The target is 4a-hydroxytetrahydrobiopterin dehydratase from bacteria; the chain shown may be one domain of it.

Target sequence: MPQIPGWNIIEVDGIEQLTCSFAFKDYLSALNFVNQVANLAEEEDHHPEILLEWGKVTVSWWSHKIKGLHKNDLIAAAKTDSLFSE

Starting binder: GPARVERTETIVVRVVVNGVTTDVTRTATYPADDAEAAAARAKRREGRSVADEAITRFARAQRAGREAPPPPRIRLAVDDDDVLTITLEFPPQ

The predicted pose of the binder on its target:
């Protein structure tokens, strides 16, 4: 499986998920990123779990239908990276 | 073409403050003939808007230098039924 830098595969309740944490200087910067990821999810009709904490956002992608990872999760992760690079 | 029939559903966003859960209620409107996917998107949009307003108010108070508590920890997830769950945990004062 191609590696996307910064993303790790974890297993939660038998389901593999692609997860990454993003660091920010403050809460509002992190919140803005959460909103960008939520908008991406609506555009792609594919939704991650998003955890917002002070100065940190954790995004986890997986495919509910197959209870695991699919090519679209890798694509979503790459698009998420593009949001952070800006 | 024929007039479109609209359907309105209630959504609830769960907000937890100091261990106390408060539900915020909104409505979502969508075309009745355009399937569950359109309804799910409308409900997610309304839920996110409610959460965003609540979160932004607390975060801006913190940045203004007032002696406010730290901003909430927030989890957003969409379940297998395409229902958005938003959990906001505000730390105790």

Every structure and every change in binding described here is computed by a prediction model, and none has been measured in a lab.

## R41A with R73D

The starting design is the first incumbent. Its Arg41, on the first helix, makes only slight contact with the target's Glu42. Its Arg73, on the third strand, packs against the target's Leu51 and Glu53 and forms a salt bridge with Glu53. Categorise R41A plus R73D: affinity-enhancing, affinity-reducing or affinity-neutral?

Affinity-enhancing, by prediction, and plainly so; this mutant becomes the incumbent. Ala41 still grazes Glu42. Asp73 still packs on Glu53, but now sets a negative charge beside a negative charge, which should not help. Elsewhere, the backbone of the binder's Val78 gains a hydrogen bond to the target's His64. The contacts don't settle where the gain comes from, and the two substitutions are not separated.

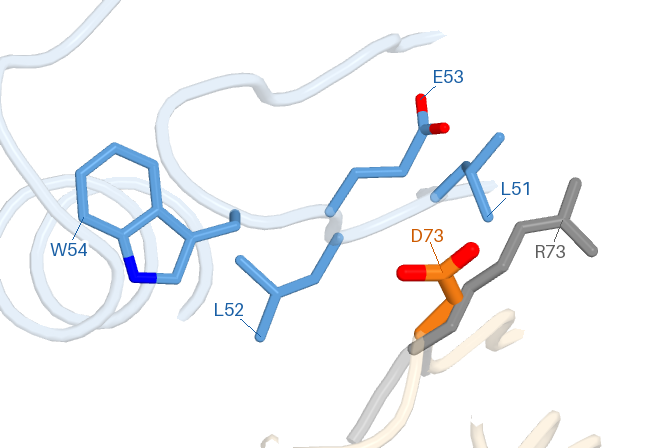
Close-up of R73D, with the old side chain in gray, the new one in orange and the target's Leu51, Leu52, Glu53 and Trp54 in blue. These views use one predicted model apiece and draw its polar contacts as dashes; the text goes by what most predictions agree on, which may be fewer bonds.

## F58Y with A59N

Phe58 and Ala59 sit side by side on the binder's first helix. Phe58 packs against the target's Tyr27, and Ala59 against its Leu28. Before F58Y and A59N go on the order sheet, tell me: does the pair hurt binding to the target?

Yes, predicted binding suffers badly, and the incumbent stays. Neither new side chain is placed with confidence, so no new contacts can be read. Both substitutions add a polar group where the old residues offered nonpolar surface, which may be the trouble, though the pair cannot say which matters more.

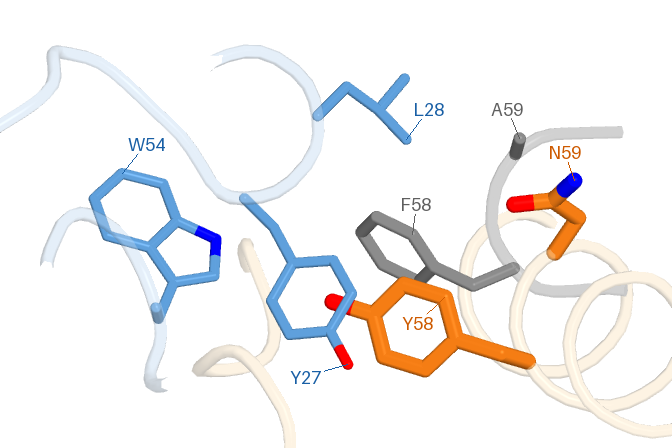
Close-up of F58Y and A59N, the variant laid onto the earlier design's pose, with the target's Tyr27, Leu28 and Trp54.

## F58H with D73E

Phe58 again gives up its packing on the target's Tyr27, this time to histidine. On the third strand, Asp73, which packs on the target's Glu53 despite the matching charge, becomes the longer glutamate. Say whether F58H with D73E raises binding.

It doesn't; the model expects a large loss, and the incumbent stays. Neither new residue has a trustworthy position. Histidine is aromatic but more polar than phenylalanine, so it may suit the place beside Tyr27 less well. D73E came along too, so the blame stays shared.

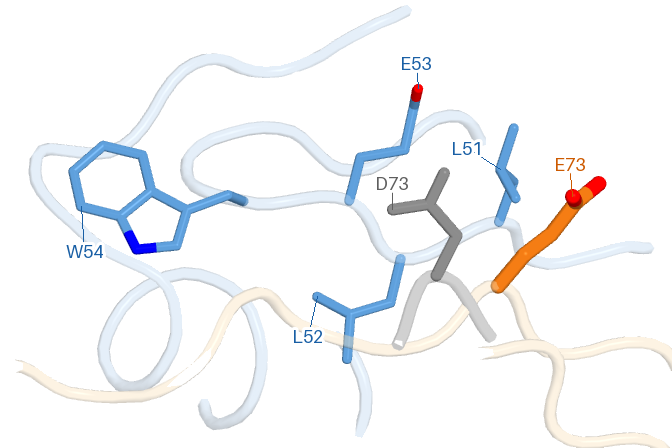
Close-up of D73E, the variant laid onto the earlier design's pose, with the target's Leu51, Leu52, Glu53 and Trp54.

## A59G with D73E

Here Ala59, which packs on the target's Leu28, is trimmed to glycine, and Asp73 beside the target's Glu53 again becomes glutamate. With respect to the target, does this mutant bind more tightly than the incumbent?

No; predicted binding is far weaker, and the incumbent stays. Gly59 keeps no lasting contact with the target, while Glu73 does just what Asp73 did, packing on Glu53 with like charges close together. The visible loss is therefore at 59, where glycine has no side chain to cover Leu28. That is suggestive, not proof, since both residues changed.

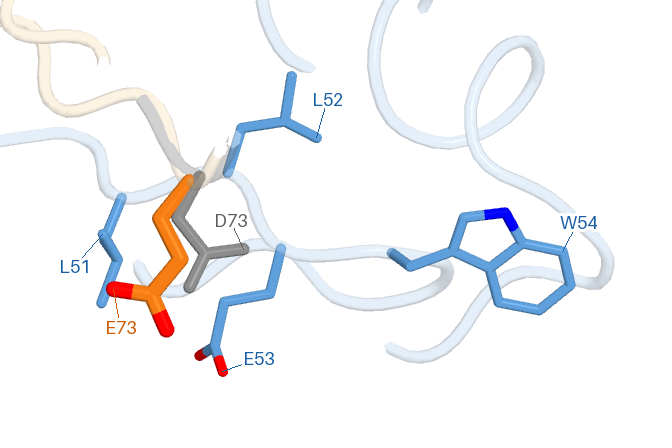
Close-up of D73E, with the target's Leu51, Leu52, Glu53 and Trp54.

## A41N

Ala41, carried in the incumbent, lies on the first helix and brushes the target's Glu42. Asparagine is larger and polar. Does A41N make the binder–target association less stable?

Yes, the association is predicted to become plainly less stable, and alanine stays. Asn41 still only grazes Glu42, and adds an equally faint touch on the target's Asp45. These contacts don't explain the drop; all they show is that the added polar group finds no firm partner.

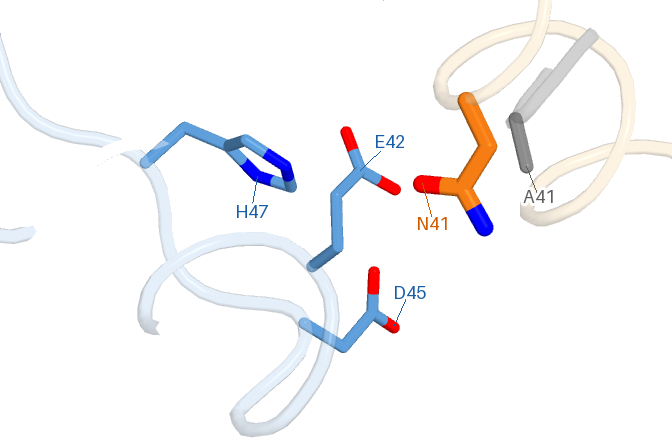
Close-up of A41N, with the target's Glu42, Asp45 and His47.

## R44F with R48G

Two arginines on the first helix reach the same acidic residue. Arg44 forms a salt bridge with the target's Glu42, and also packs on and hydrogen-bonds to its His47. Arg48 forms a salt bridge with Glu42 too, and packs on Ala38. If we swap in R44F and R48G, does the binder hold onto the target any differently?

Yes, it is predicted to lose much of its hold, and the incumbent stays. Phe44 packs on the target's Ala38 instead, and Gly48 makes no lasting contact. The backbone hydrogen bond from the binder's Val78 to His64 also disappears. Losing both positive charges opposite Glu42 is a likely reason, though the pair does not show how much each arginine contributes.

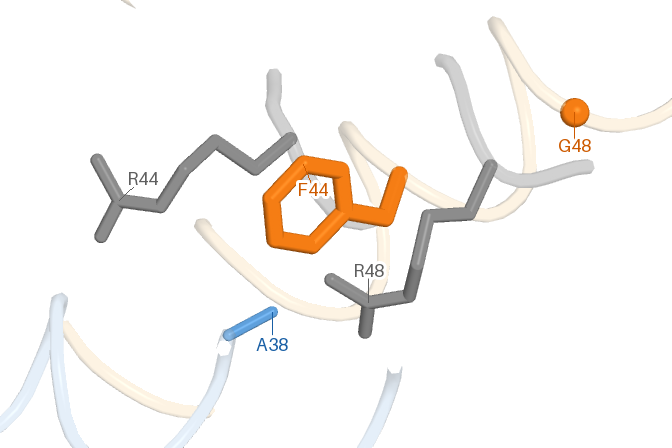
Close-up of R44F and R48G, the old binder laid onto the new pose, with the target's Ala38.

## R44L with I55Q

Arg44 is changed again, giving up its salt bridge with the target's Glu42 and its contacts with His47. Further along the helix, Ile55, which packs on the target's Leu31, becomes glutamine. Categorise the pair: affinity-enhancing, affinity-reducing or affinity-neutral?

Affinity-reducing, by a wide predicted margin, so the incumbent stays. Neither new side chain is confidently placed. The chemistry is mismatched at both sites: a nonpolar residue now faces an acid, and a polar one faces a leucine. Either could be responsible, or both.

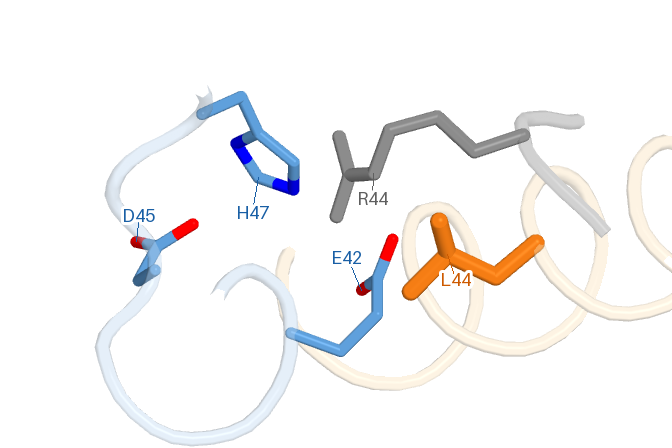
Close-up of R44L, the variant laid onto the earlier design's pose, with the target's Glu42, Asp45 and His47.

## R45A

Arg45 is next to Arg44 on the helix, but has no lasting contact with the target. Before R45A goes on the order sheet, tell me: does it hurt binding?

No, it is essentially neutral in the prediction. It brings no improvement, so the incumbent keeps Arg45. Ala45 touches nothing on the target either, which fits the flat result: no contact was there to lose.

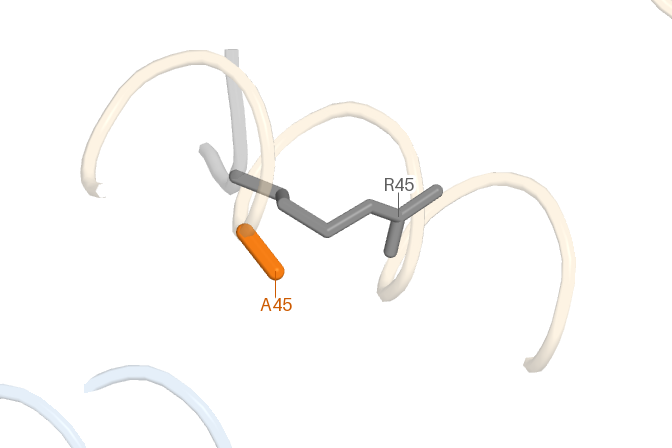
Close-up of R45A, the old binder laid onto the new pose, with no target residue close enough to be drawn.

## R75Y

Arg75, on the third strand, packs on the target's Glu49 and Leu51 and forms a salt bridge with Glu49. Tyrosine is large and aromatic but carries no positive charge. Say whether R75Y raises binding.

It doesn't; it lowers predicted binding severely, and the incumbent stays. The model has no reliable position for Tyr75. Because this substitution stands alone, the loss belongs to position 75, and the missing positive charge opposite Glu49 is the likeliest cause.

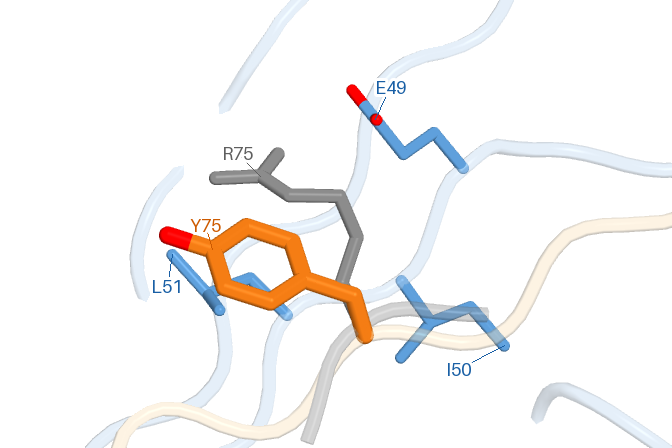
Close-up of R75Y, the variant laid onto the earlier design's pose, with the target's Glu49, Ile50 and Leu51.

## P71I with I74V

Pro71, in the loop before the third strand, packs on the target's Tyr27 and Trp54. Ile74, on the strand, packs on Leu52 and pairs with it backbone to backbone. With respect to the target, does the mutant with P71I and I74V bind more tightly than the incumbent?

No; binding is predicted to be far weaker, and the incumbent stays. Neither replacement is placed with confidence. Both remain nonpolar, so polarity is not the issue; a poorer fit in size or shape is possible, but the pair leaves the source open.

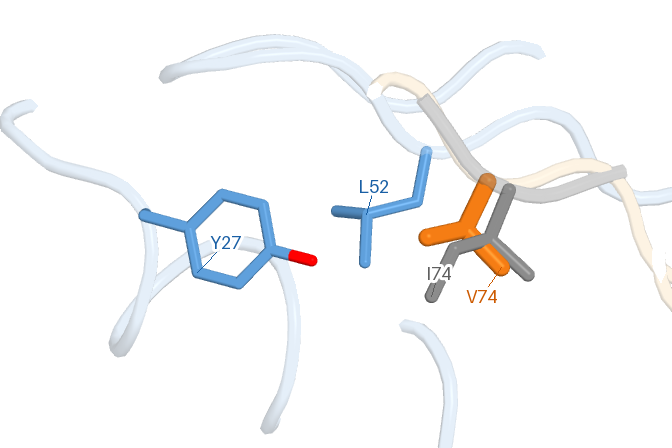
Close-up of I74V, with the target's Tyr27 and Leu52.

## D73E with I74L

Asp73, packed on the target's Glu53, becomes glutamate once more, and its neighbour Ile74, which packs on and pairs with Leu52, becomes leucine. Does this double substitution make the association less stable?

Yes, much less stable, according to the model, and the incumbent stays. Yet Glu73 and Leu74 keep the contacts of the residues they replace, and the binder's Asp80 even gains packing on the target's His64. The contacts do not explain this result.

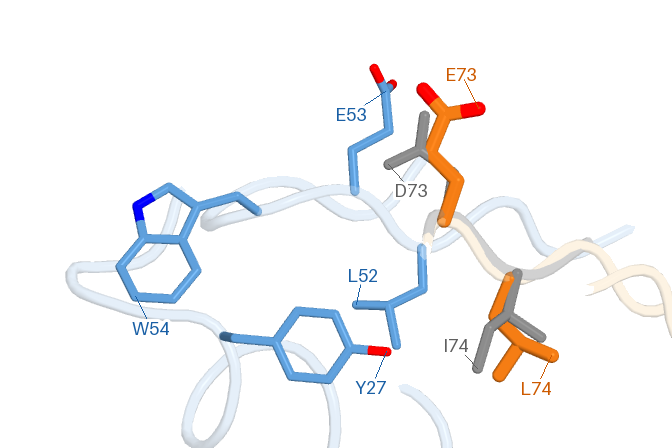
Close-up of I74L and D73E, with the target's Tyr27, Leu52, Glu53 and Trp54.

## A77P with V78I

Near the end of the third strand, Ala77 packs on the target's Glu49. Val78 packs on His47, and its backbone hydrogen-bonds to His64. If we swap in A77P and V78I, does the binder hold on any differently?

Yes, it loses hold, with a large predicted drop, and the incumbent stays. Neither new residue has a dependable position. V78I is a modest gain in size, whereas proline's rigid ring often disrupts a strand, so A77P is the more suspect change, though it was never tried alone.

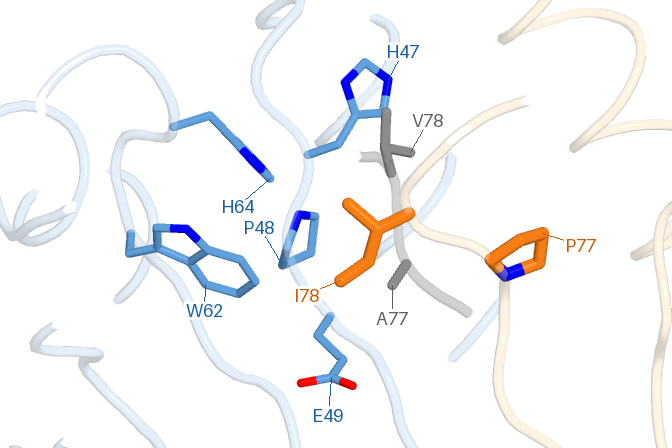
Close-up of V78I and A77P, with the target's His47, Pro48, Glu49, Trp62 and His64.

## R75G

Position 75 returns. Arg75 has its salt bridge with the target's Glu49 and its packing on Glu49 and Leu51; glycine has no side chain at all. Categorise R75G: affinity-enhancing, affinity-reducing or affinity-neutral?

Affinity-reducing, and heavily so in the prediction; the incumbent stays. Gly75 is not confidently placed. Tyrosine kept bulk here and glycine removes it, yet both fare badly. What they share is the loss of arginine's positive charge.

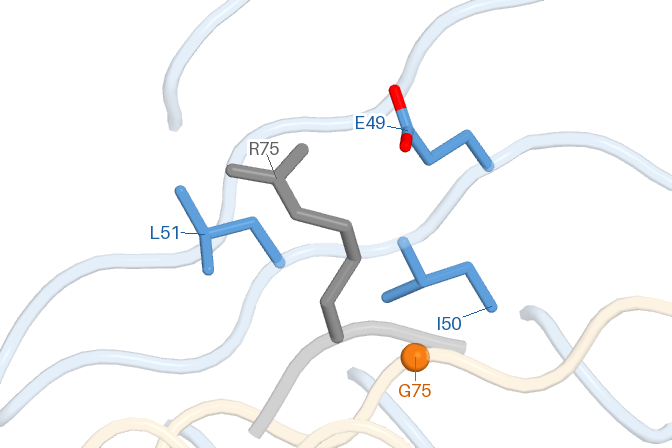
Close-up of R75G, the variant laid onto the earlier design's pose, with the target's Glu49, Ile50 and Leu51.

## L76R

Leu76, the next strand residue, pairs backbone to backbone with the target's Ile50. Before L76R goes on the order sheet, tell me: does it hurt binding?

Yes, predicted binding suffers greatly, and the incumbent stays. Arg76 has no reliable position. A long, charged side chain probably sits poorly near nonpolar Ile50, and the substitution stands alone, so the loss belongs to this position.

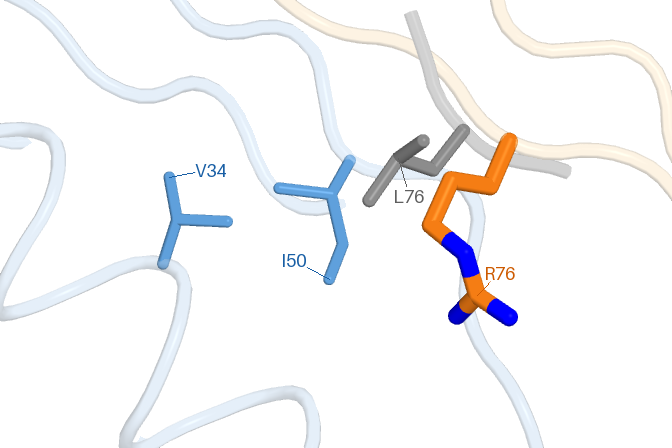
Close-up of L76R, the variant laid onto the earlier design's pose, with the target's Val34 and Ile50.

## A39L

Ala39, early on the first helix, has no lasting contact with the target. Leucine is larger and still nonpolar. Say whether A39L raises binding.

It does, plainly, in the model's estimate, and this mutant becomes the incumbent. Leu39 does not touch the target either. Instead, the binder's Gln62 now packs on the target's Leu28. The effect looks indirect, perhaps through packing within the binder, but the contacts don't show how.

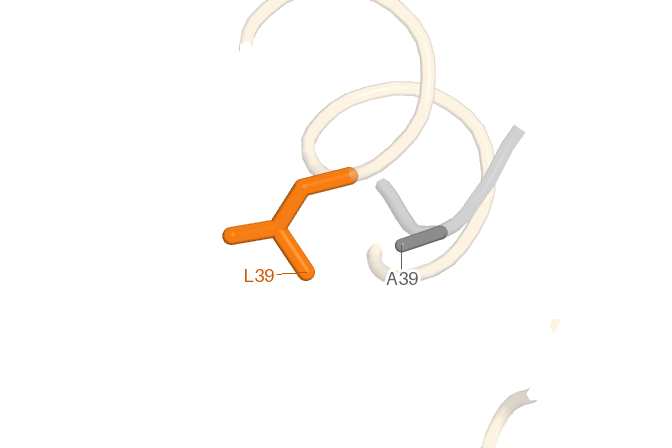
Close-up of A39L, with no target residue close enough to be drawn.

## R45A, now alongside Leu39

The earlier substitution is repeated in the new incumbent. Arg45 still makes no lasting contact with the target. Does the R45A mutant bind more tightly than the incumbent?

No; this time predicted binding is far weaker, and Arg45 stays. Ala45 touches nothing, but contacts elsewhere vanish: Arg48's hydrogen bond to the target's Asn39, and the packing of Gln62 and Arg63 on Leu28. The same substitution was neutral before A39L, so its effect seems to depend on the rest of the binder. Why is not clear from the contacts.

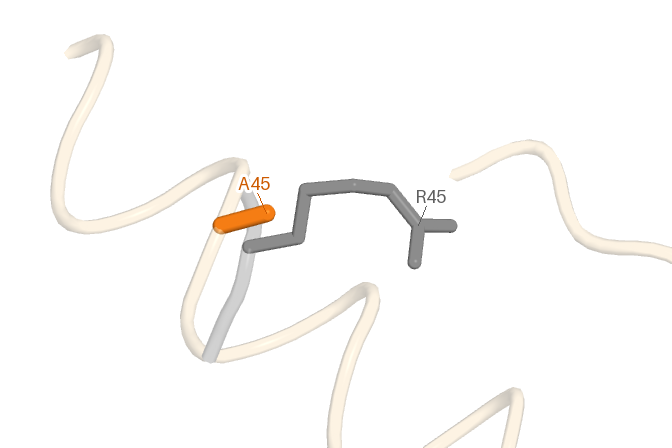
Close-up of R45A, with no target residue close enough to be drawn.

## A54R with D73R

Ala54, on the first helix, has no lasting contact with the target. Asp73 packs on the target's Glu53, like charge beside like charge, and D73R restores the starting design's arginine. Do these substitutions make the association less stable?

No, the association is predicted to become plainly more stable, and this mutant becomes the incumbent. Arg54 touches nothing on the target. Arg73 regains its salt bridge with Glu53 and its packing on Leu51 and Glu53. The binder's Phe58 now packs on Tyr27, while the backbone hydrogen bond from Pro72 to Tyr27 is lost. Opposite charges at 73 offer a sensible reason, but A54R may contribute as well.

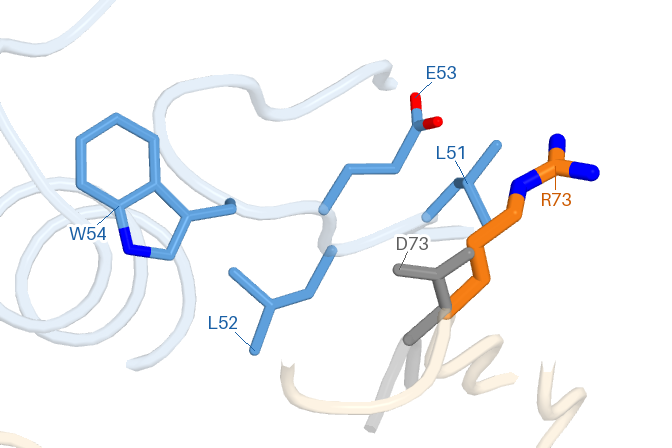
Close-up of D73R, with the target's Leu51, Leu52, Glu53 and Trp54.

## The overall best

This last incumbent is the best design overall, predicted to bind far better than the start. It carries A39L, R41A and A54R, with arginine back at position 73.

Final binder: GPARVERTETIVVRVVVNGVTTDVTRTATYPADDAEAALAAAKRREGRSVADERITRFARAQRAGREAPPPPRIRLAVDDDDVLTITLEFPPQ

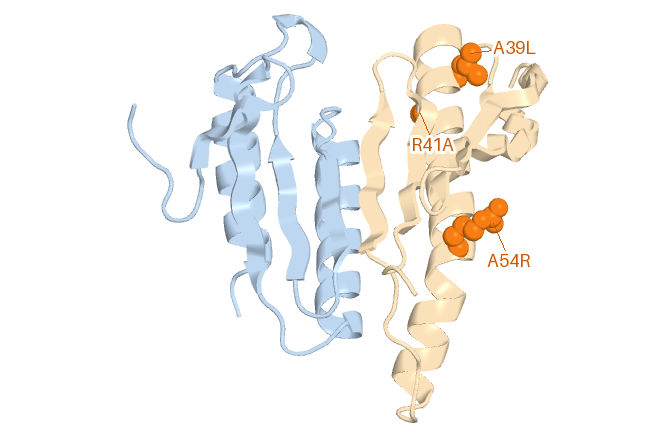
The whole final complex, target in pale blue and binder in pale orange, with the side chains that differ from the start as orange spheres.

## What this target wants from a binder

The predictions favor a third strand that pairs with the target's edge at Ile50 and Leu52 and carries positive charge towards its acids. Arg75, opposite Glu49, is the clearest case: tyrosine and glycine each fail there alone. Leu76 should stay nonpolar, or at least not become arginine. Position 73 is less certain. Arginine makes the better contacts with Glu53, yet both arginine and aspartate arrived in improved pairs, and glutamate appeared only in losing ones.

On the first helix, Arg44 and Arg48 suit acidic Glu42, though they were only lost together or alongside another change. Phe58, Ala59 and Ile55 offer nonpolar surface to Tyr27, Leu28 and Leu31; polar replacements there fared badly, always in pairs. Pro71, Ile74, Ala77 and Val78 are also best left alone, with the same caution.

Residues that never touch the target still deserve care. Leucine at 39 helps in the prediction, alanine beats asparagine at 41, and Arg45 is dispensable in one background but not in another. Avoid removing positive charge opposite the target's acids, putting polar groups against its nonpolar patches, and assuming that a residue without contacts is free to change.